Student: The target is the transcription inhibitor protein Gfh1, from Peptostreptococcaceae incertae sedis: MISRDINNIDPEALIISILEEHMRNRIVTGCNVLLHDYKYDEQISYHIVDSHKADILENKISEVSPLGKALIGRKCGDEIEIDAPDGKEKYKILSWSR
The starting design is a 69-residue minibinder: NNNEEEERRRTIALQRKQAALLLIKVGFEAEEEVKEKGLSGEERERHVKRRFKKALNRIKLGFPPEAFQ

This is the structural model for those sequences.
């Protein structure tokens, strides 16, 4: 009788809830991300979008671009490093929003 | 299939046009900055080159690799 309170938690529902919390705290496609660019010592915001919606004039980067792929799954305070034509470029993730 | 390949080709062509437009915009911005800062000679050339290199890096990092292979 007493053990049923512990066993009332659905393991699959718990796993899904943990995954949903994890996804809520990480960058995904559709996010706007504010970065510190260490190479040029400036801050820049990018919107991560589907490839067909990419538009560099509006700072919309593709989710499958080198920068988009490096940002997806990251969180505030993370630093990333990407190989660019002019050498390595390093960024710090300052904030993001959905 | 042919519709998906045609749409991909149109997307790449658009992205290349956007990159070209960004570089043109950066060229105008760089000349205005040179004027505002009173740069000339070697300082002017370094500033303009830096602005274009920055733009090129952002283009290459922000589009799918196939757009500029």
């Amino acid at each position: 009788m007493i053990s049923r309170d512990i066993n009332n938690i659905d393991p699959e529902a718990l796993i899904i809830s943990i995954l949903e919390e994890h996804m809520r705290n990480r960058i995904v496609t559709g996010c706007n991300v504010l970065l510190h660019d260490y190479k040029y010592d400036e801050q820049i915001s990018y919107h991560i979008v589907d490839s067909h919606k990419a538009d560099i004039l509006e700072n919309k980067i593709s989710e499958v671009s080198p920068l988009g792929k490096a940002l997806i799954g990251r969180k505030c305070g993370d630093e990333i490093e990407i190989d660019a034509p002019d050498g390595k470029e390093k960024y710090k993730i300052l904030s993001w929003s959905r | 299939n042919n519709n998906e390949e045609e749409e991909r080709r149109r997307t790449i062509a658009l992205q290349r046009k956007q990159a070209a437009l960004l570089l043109i915009k950066v060229g105008f911005e760089a000349e205005e900055e040179v004027k505002e800062k009173g740069l000339s000679g070697e300082e002017r050339e370094r500033h303009v080159k830096r602005r274009f290199k920055k733009a090129l890096n952002r283009i290459k990092l922000g589009f799918p690799p196939e757009a500029f292979q």
How does it sit?

Tutor: It uses two helices and a loop. On the first helix, T11, Q15, Q18, L21 and L22 follow the target from S51 to L57. On the second, K54 and R58 face the target's acidic patch at D37 and E42, L61 lies against target I82 and A84, and the backbones of L61 and G62 hydrogen-bond to the target. In the loop, F63 rests on target A54 and I56. All the structures and outcomes here are model predictions, untested by experiment.

Student: The starting design is our template, and any step that improves on it takes its place. What does the mutation L61F do?

Tutor: Computed binding goes down sharply. Leucine fits against target I82 and A84 while its backbone bonds to S65 and L67. Phenylalanine yields no reliable pose, perhaps because its rigid ring is too bulky there.

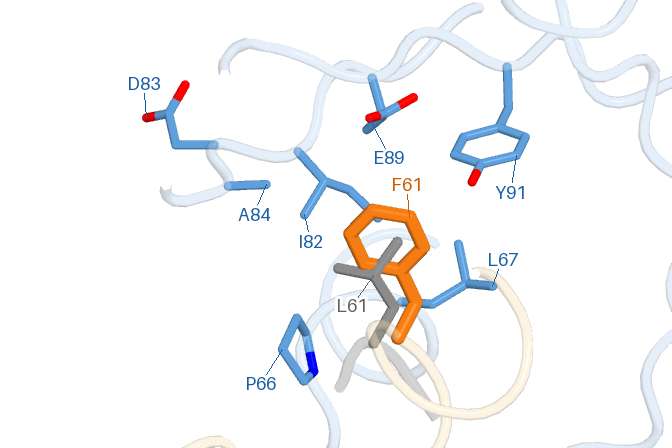
L61F near target L67, I82 and A84, with the old side chain gray, the new one orange and target residues blue. Throughout, dashed lines are the polar contacts of just the one model drawn; the text goes by what most predictions agree on, which may be fewer bonds.

Student: What about R50M, on the second helix?

Tutor: Predicted binding is essentially unchanged, so R50 stays. Both side chains lean on target Y40, which suggests that this contact needs no charge.

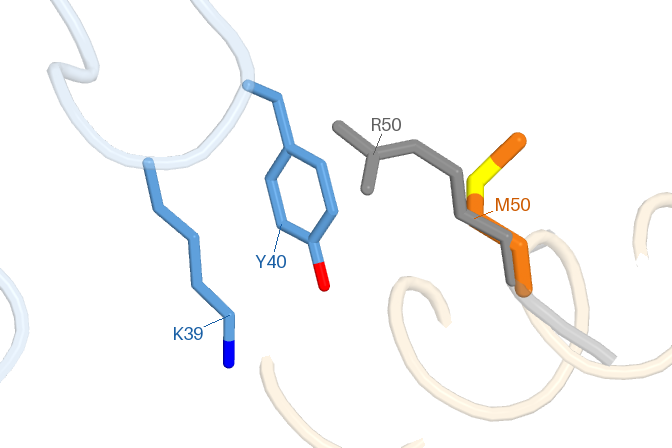
R50M beside target K39 and Y40.

Student: And F63L, in the loop?

Tutor: It is a much better predicted binder and becomes the template. Leucine touches target A54 and I56, as phenylalanine did. Elsewhere, binder Q18 gains a hydrogen bond to target D55 and binder I59 reaches target I56, though L61 loses touch with target I82. The smaller side chain may let its neighbors settle more snugly.

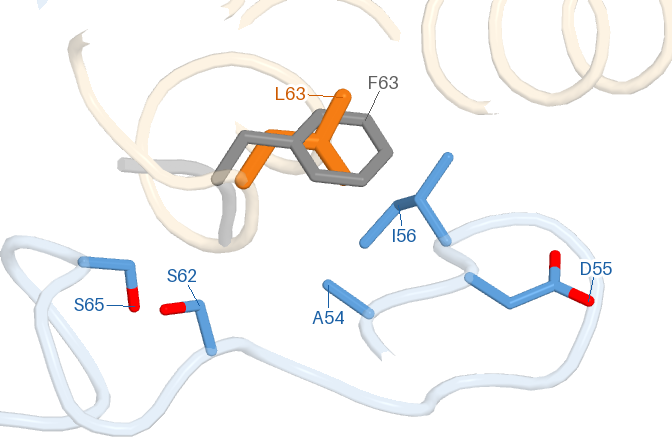
F63L with target A54, D55 and I56.

Student: How does Q18L/R58Y/L63Y compare with that?

Tutor: The predicted effect is strongly negative, and no dependable pose emerges. Q18 can no longer bond to target D55 through its side chain, R58's salt bridges to target D37 and E42 are removed, and a ring returns to position 63. Any of these could be responsible.

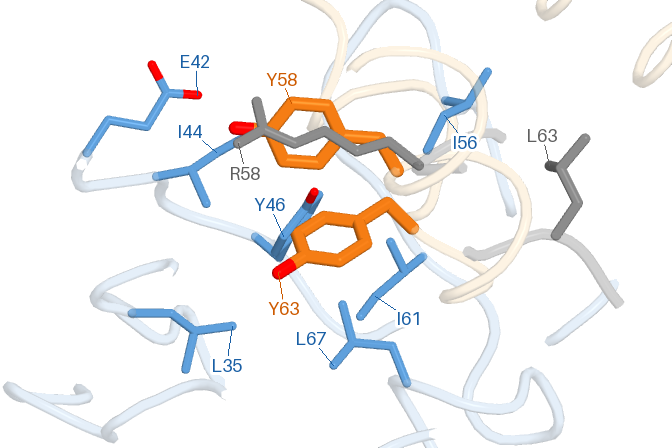
R58Y and L63Y, laid onto the earlier design's pose, near target E42, I44 and I56.

Student: What happens with K54R/L63R?

Tutor: The pair is predicted to impair binding severely, again leaving the pose uncertain. K54R preserves the positive charge that pairs with target E42, whereas L63R puts a charge where leucine meets nonpolar A54 and I56 on the target. That makes L63R the likelier cause, though it is not isolated.

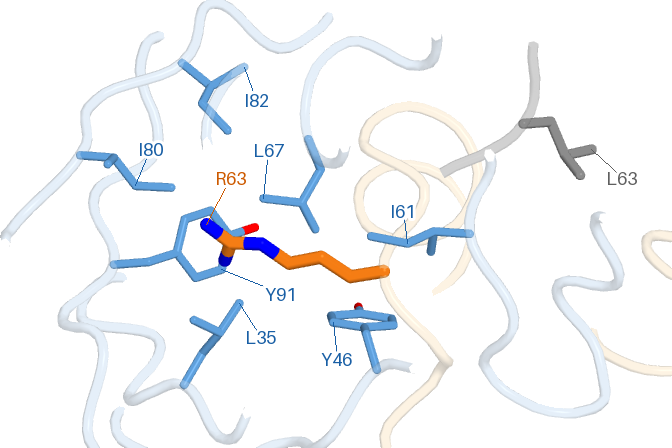
L63R, laid onto the earlier design's pose, with target Y46, I61 and L67.

Student: And L63M on its own?

Tutor: Computed binding holds about level, and the template keeps leucine. Methionine covers target A54 and I56 and also brushes D55. A flexible, nonaromatic hydrophobic side chain seems to be what suits this spot.

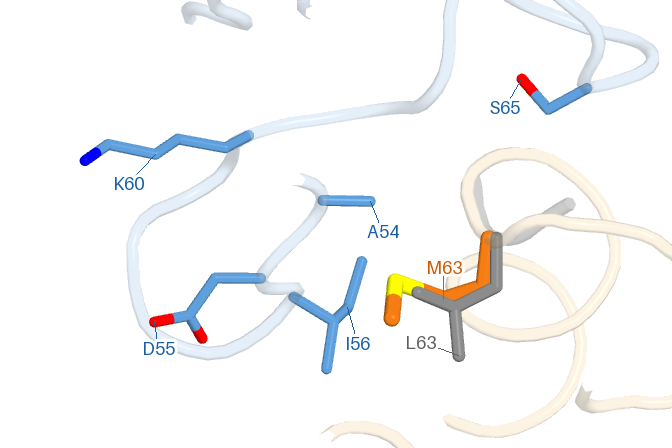
L63M alongside target A54, D55 and I56.

Student: What comes of L22V/K60R/G62N?

Tutor: It is predicted to bind far more weakly. V22 still touches target I56 and L57, and R60 still touches target P85. N62, however, meets target Y46 and I61 and lacks glycine's backbone hydrogen bond to target S62. Binder T11, Q15 and Q18 also lose their earlier contacts or bonds, so the added side chain may displace the binder.

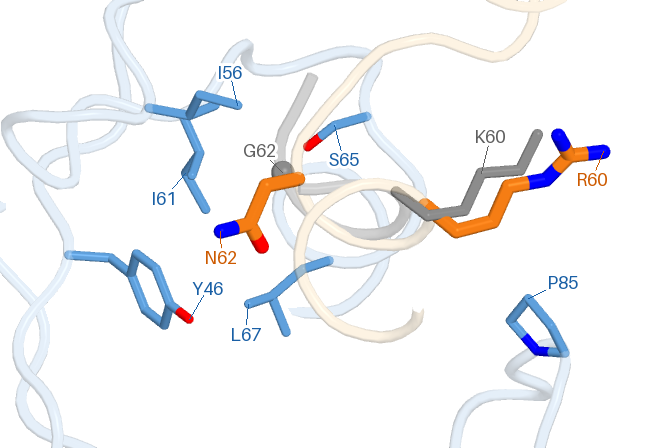
G62N and K60R with target Y46, I61 and P85.

Student: How about L56M/K60Y?

Tutor: Computed binding goes up, and both mutations enter the template. Binder position 56 makes no lasting target contact with either residue. At 60, lysine touches only target P85, while tyrosine spreads over P66, A84 and P85, and binder L61 regains target I82. Aromatic rings stack well on prolines, so tyrosine is the plausible source, although the two mutations arrive together.

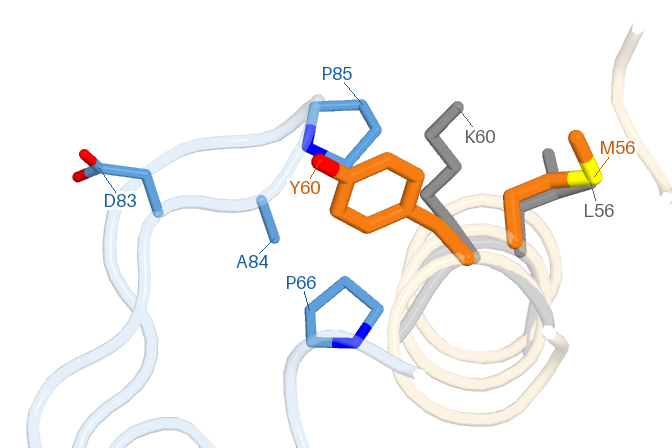
K60Y and L56M, shown with target P66, A84 and P85.

Student: What does K54N/I59Y give?

Tutor: A far poorer predicted binder, with no trustworthy pose. Asparagine cannot replace K54's salt bridge to target E42, and tyrosine adds bulk where binder I59 meets target I56. Their effects cannot be separated.

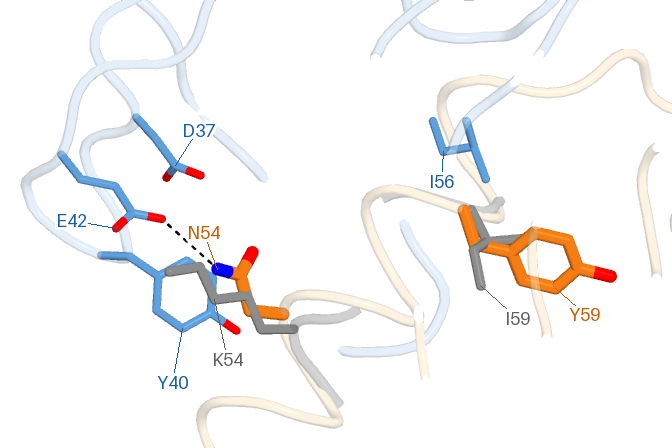
K54N and I59Y near target Y40, E42 and I56.

Student: And K17L/L22K/P64M?

Tutor: This is predicted to improve binding, and all three are carried forward. Position 17 stays off the interface. K22 keeps leucine's contact with target L57 but gives up I56. Where proline touched target S62, M64 reaches S51 and V64, and binder Q18 switches from target D55 to the backbone of A54. Methionine's reach may help, but no mutation here can claim sole credit.

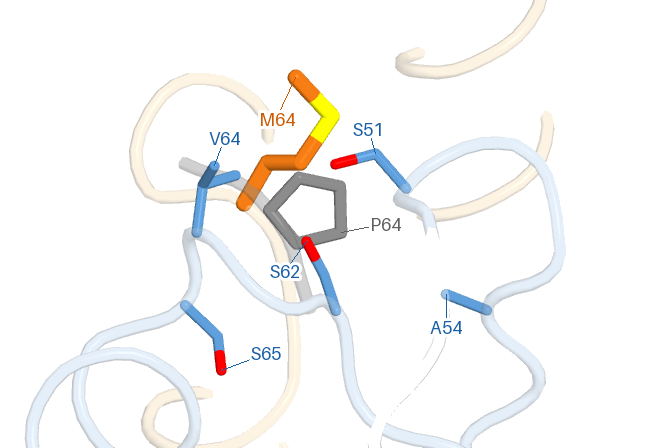
P64M among target S51, S62 and V64.

Student: Does T11I change anything?

Tutor: The predicted effect is neutral, so T11 remains. Threonine and isoleucine both sit against target S51 and H52, and the extra hydrophobicity appears to add little.

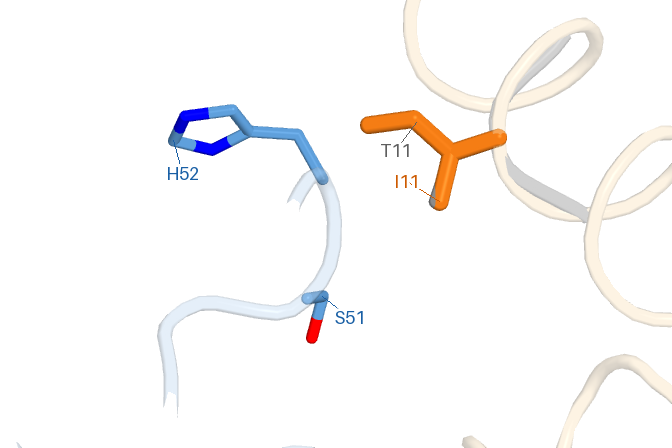
T11I next to target S51 and H52.

Student: What about L21Y/L61K?

Tutor: Computed binding drops steeply. Y21 touches target L57 just as leucine does. K61 keeps the backbone bonds and even adds a salt bridge to target E89 and a hydrogen bond to Y91, but loses target I82 and A84. Those polar gains probably cannot repay putting a charge in a hydrophobic site, though Y21 may contribute too.

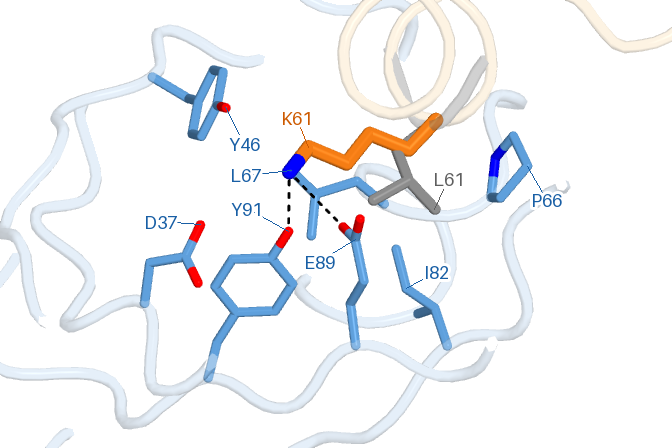
L61K with target L67, I82, E89 and Y91.

Student: How does Q18R/K22Y/N57D fare?

Tutor: It is a poorer predicted binder. R18 forms salt bridges with target D55 and E58, and Y22 covers target I56 and L57. Binder N57 had hydrogen-bonded to target E89 and the backbone of D86; aspartate pairs with target K39 but brings negative charge close to both acids. That repulsion may outweigh the new contacts.

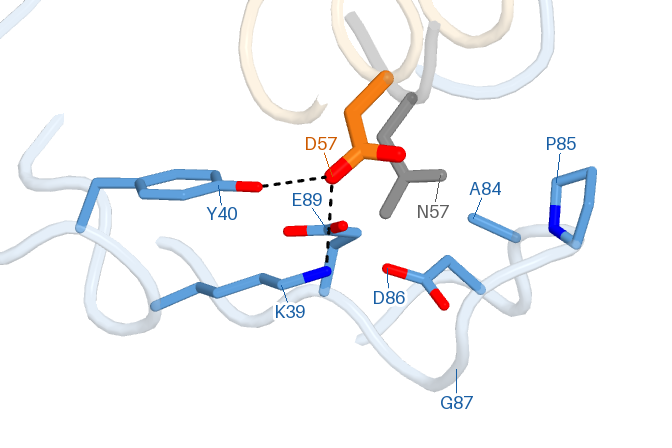
N57D near target K39, D86 and E89.

Student: And N57H alone?

Tutor: It is predicted to bind much more weakly. Histidine hydrogen-bonds to target K39, Y40, D86 and E89, which looks attractive. Yet it lacks asparagine's contact with target A84, binder L61 loses A84 too, and binder L63 leaves target I56. The ring may disturb the surrounding fit, so a small neutral amide seems better suited.

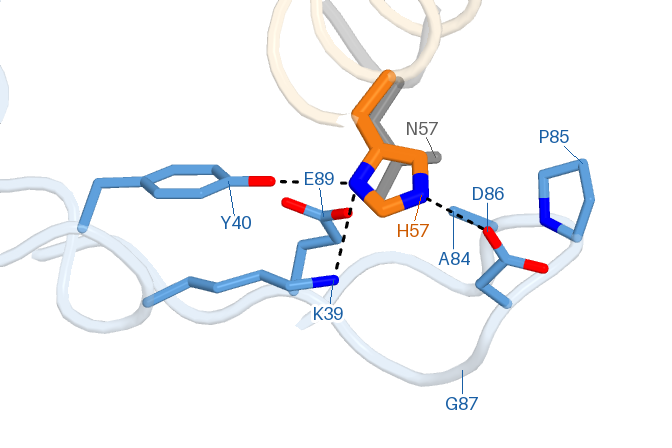
N57H with target K39, Y40, D86 and E89.

Student: What is the effect of K54L/Y60H?

Tutor: The predicted effect is negative, and large. Leucine still lies on target Y40 but forfeits the salt bridge to E42. Histidine keeps target P85 but loses P66 and A84, which tyrosine covers. Both losses could matter.

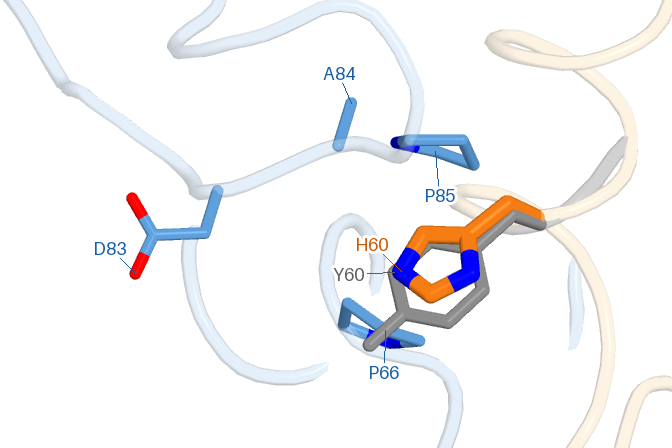
Y60H beside target P66, A84 and P85.

Student: What about Q15W/I59L?

Tutor: Computed binding goes down a long way. Q15 hydrogen-bonds to the backbone of target S51, whereas tryptophan finds no stable contact. L59 sits more firmly on target I56 than isoleucine does, but binder G62 loses its backbone bond to target S62, and Q18 its bond to target A54. Either mutation might cause this loosening.

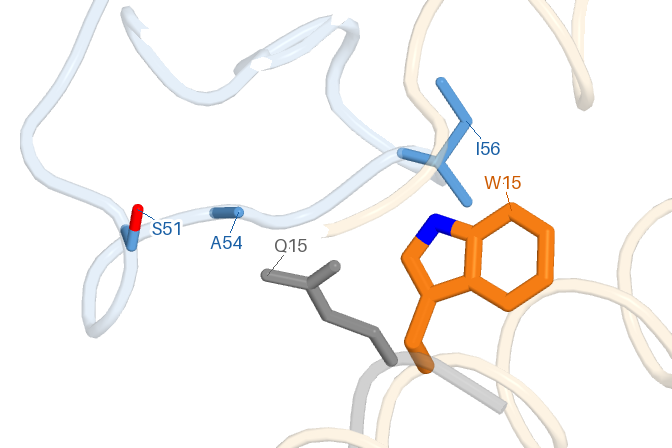
Q15W near target S51, A54 and I56.

Student: And M64Y?

Tutor: It is predicted to impair binding greatly. Tyrosine touches target S51 and V64, as methionine does, and only binder T11's contact with S51 disappears. The contacts do not explain so large a fall.

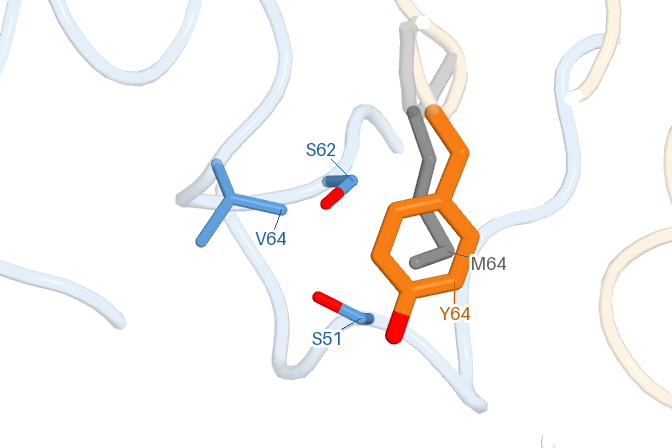
M64Y with target S51, S62 and V64.

Student: How does G62F/M64Q do?

Tutor: Much weaker binding is predicted. Q64 stays on target V64 and hydrogen-bonds to S51. F62 touches a broad patch including target Y46, I56 and I61, but the backbone bond to target S62 is gone, as is binder Q15's bond to S51. This resembles the step containing G62N.

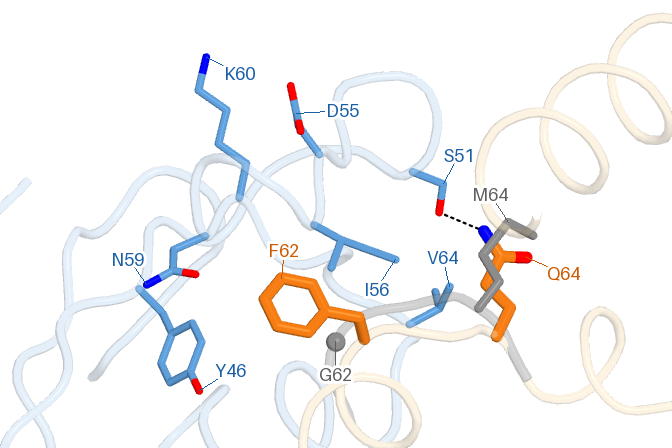
G62F and M64Q among target Y46, S51, I56 and V64.

Student: What does G62I do by itself?

Tutor: It makes a far poorer predicted binder. Isoleucine meets target Y46, I56 and I61, again at the expense of the backbone bond to S62. Here the mutation is isolated, and every replacement tried at 62 loses that bond. Glycine probably allows a close approach, or a backbone turn, that these side chains prevent.

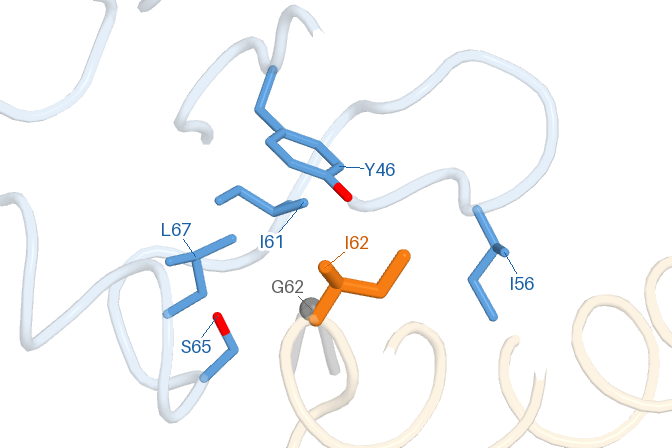
G62I against target Y46, I56 and I61.

Student: Which design comes out best overall?

Tutor: The template carrying K17L/L22K/L56M/K60Y/F63L/P64M. It is predicted to bind far more tightly than the start, with a confidently modelled interface.
Its sequence is: NNNEEEERRRTIALQRLQAALKLIKVGFEAEEEVKEKGLSGEERERHVKRRFKKAMNRIYLGLMPEAFQ

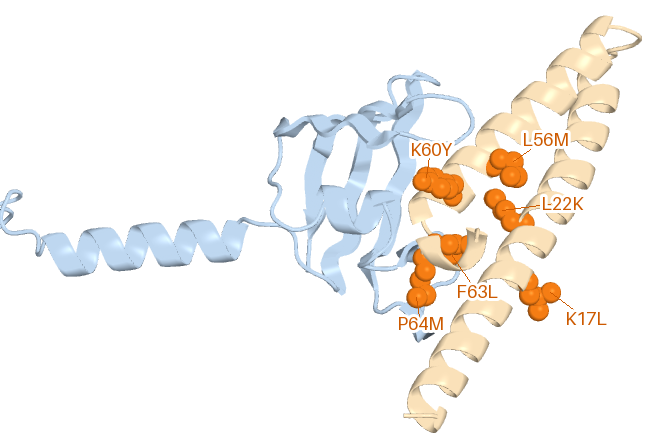
The final complex, with the target pale blue, the binder pale orange and side chains that differ from the start as orange spheres.

Student: So what does this target want from a binder?

Tutor: The predictions favor a closely fitting core at binder positions 61 to 63. That means leucine at 61 against target I82 and A84, glycine at 62 bonding to the backbone of target S62, and leucine or methionine at 63 on target I56. Beside these, they favor tyrosine at 60 over the target's prolines and methionine at 64, though each entered alongside other mutations.

Around that core, they favor a small neutral amide at binder position 57. With less direct evidence, they support keeping K54 and R58 facing the target's acidic patch, and Q15 and Q18 bonding to its backbone. Binder positions 11 and 50 tolerate the swaps tried.

They disfavor rings at 57, 61, 63 and 64, a side chain at 62, and probably charge at 61 or 63 and an acid at 57. In these models, extra contacts tend not to pay when they cost the backbone bonds or hydrophobic fit already in place.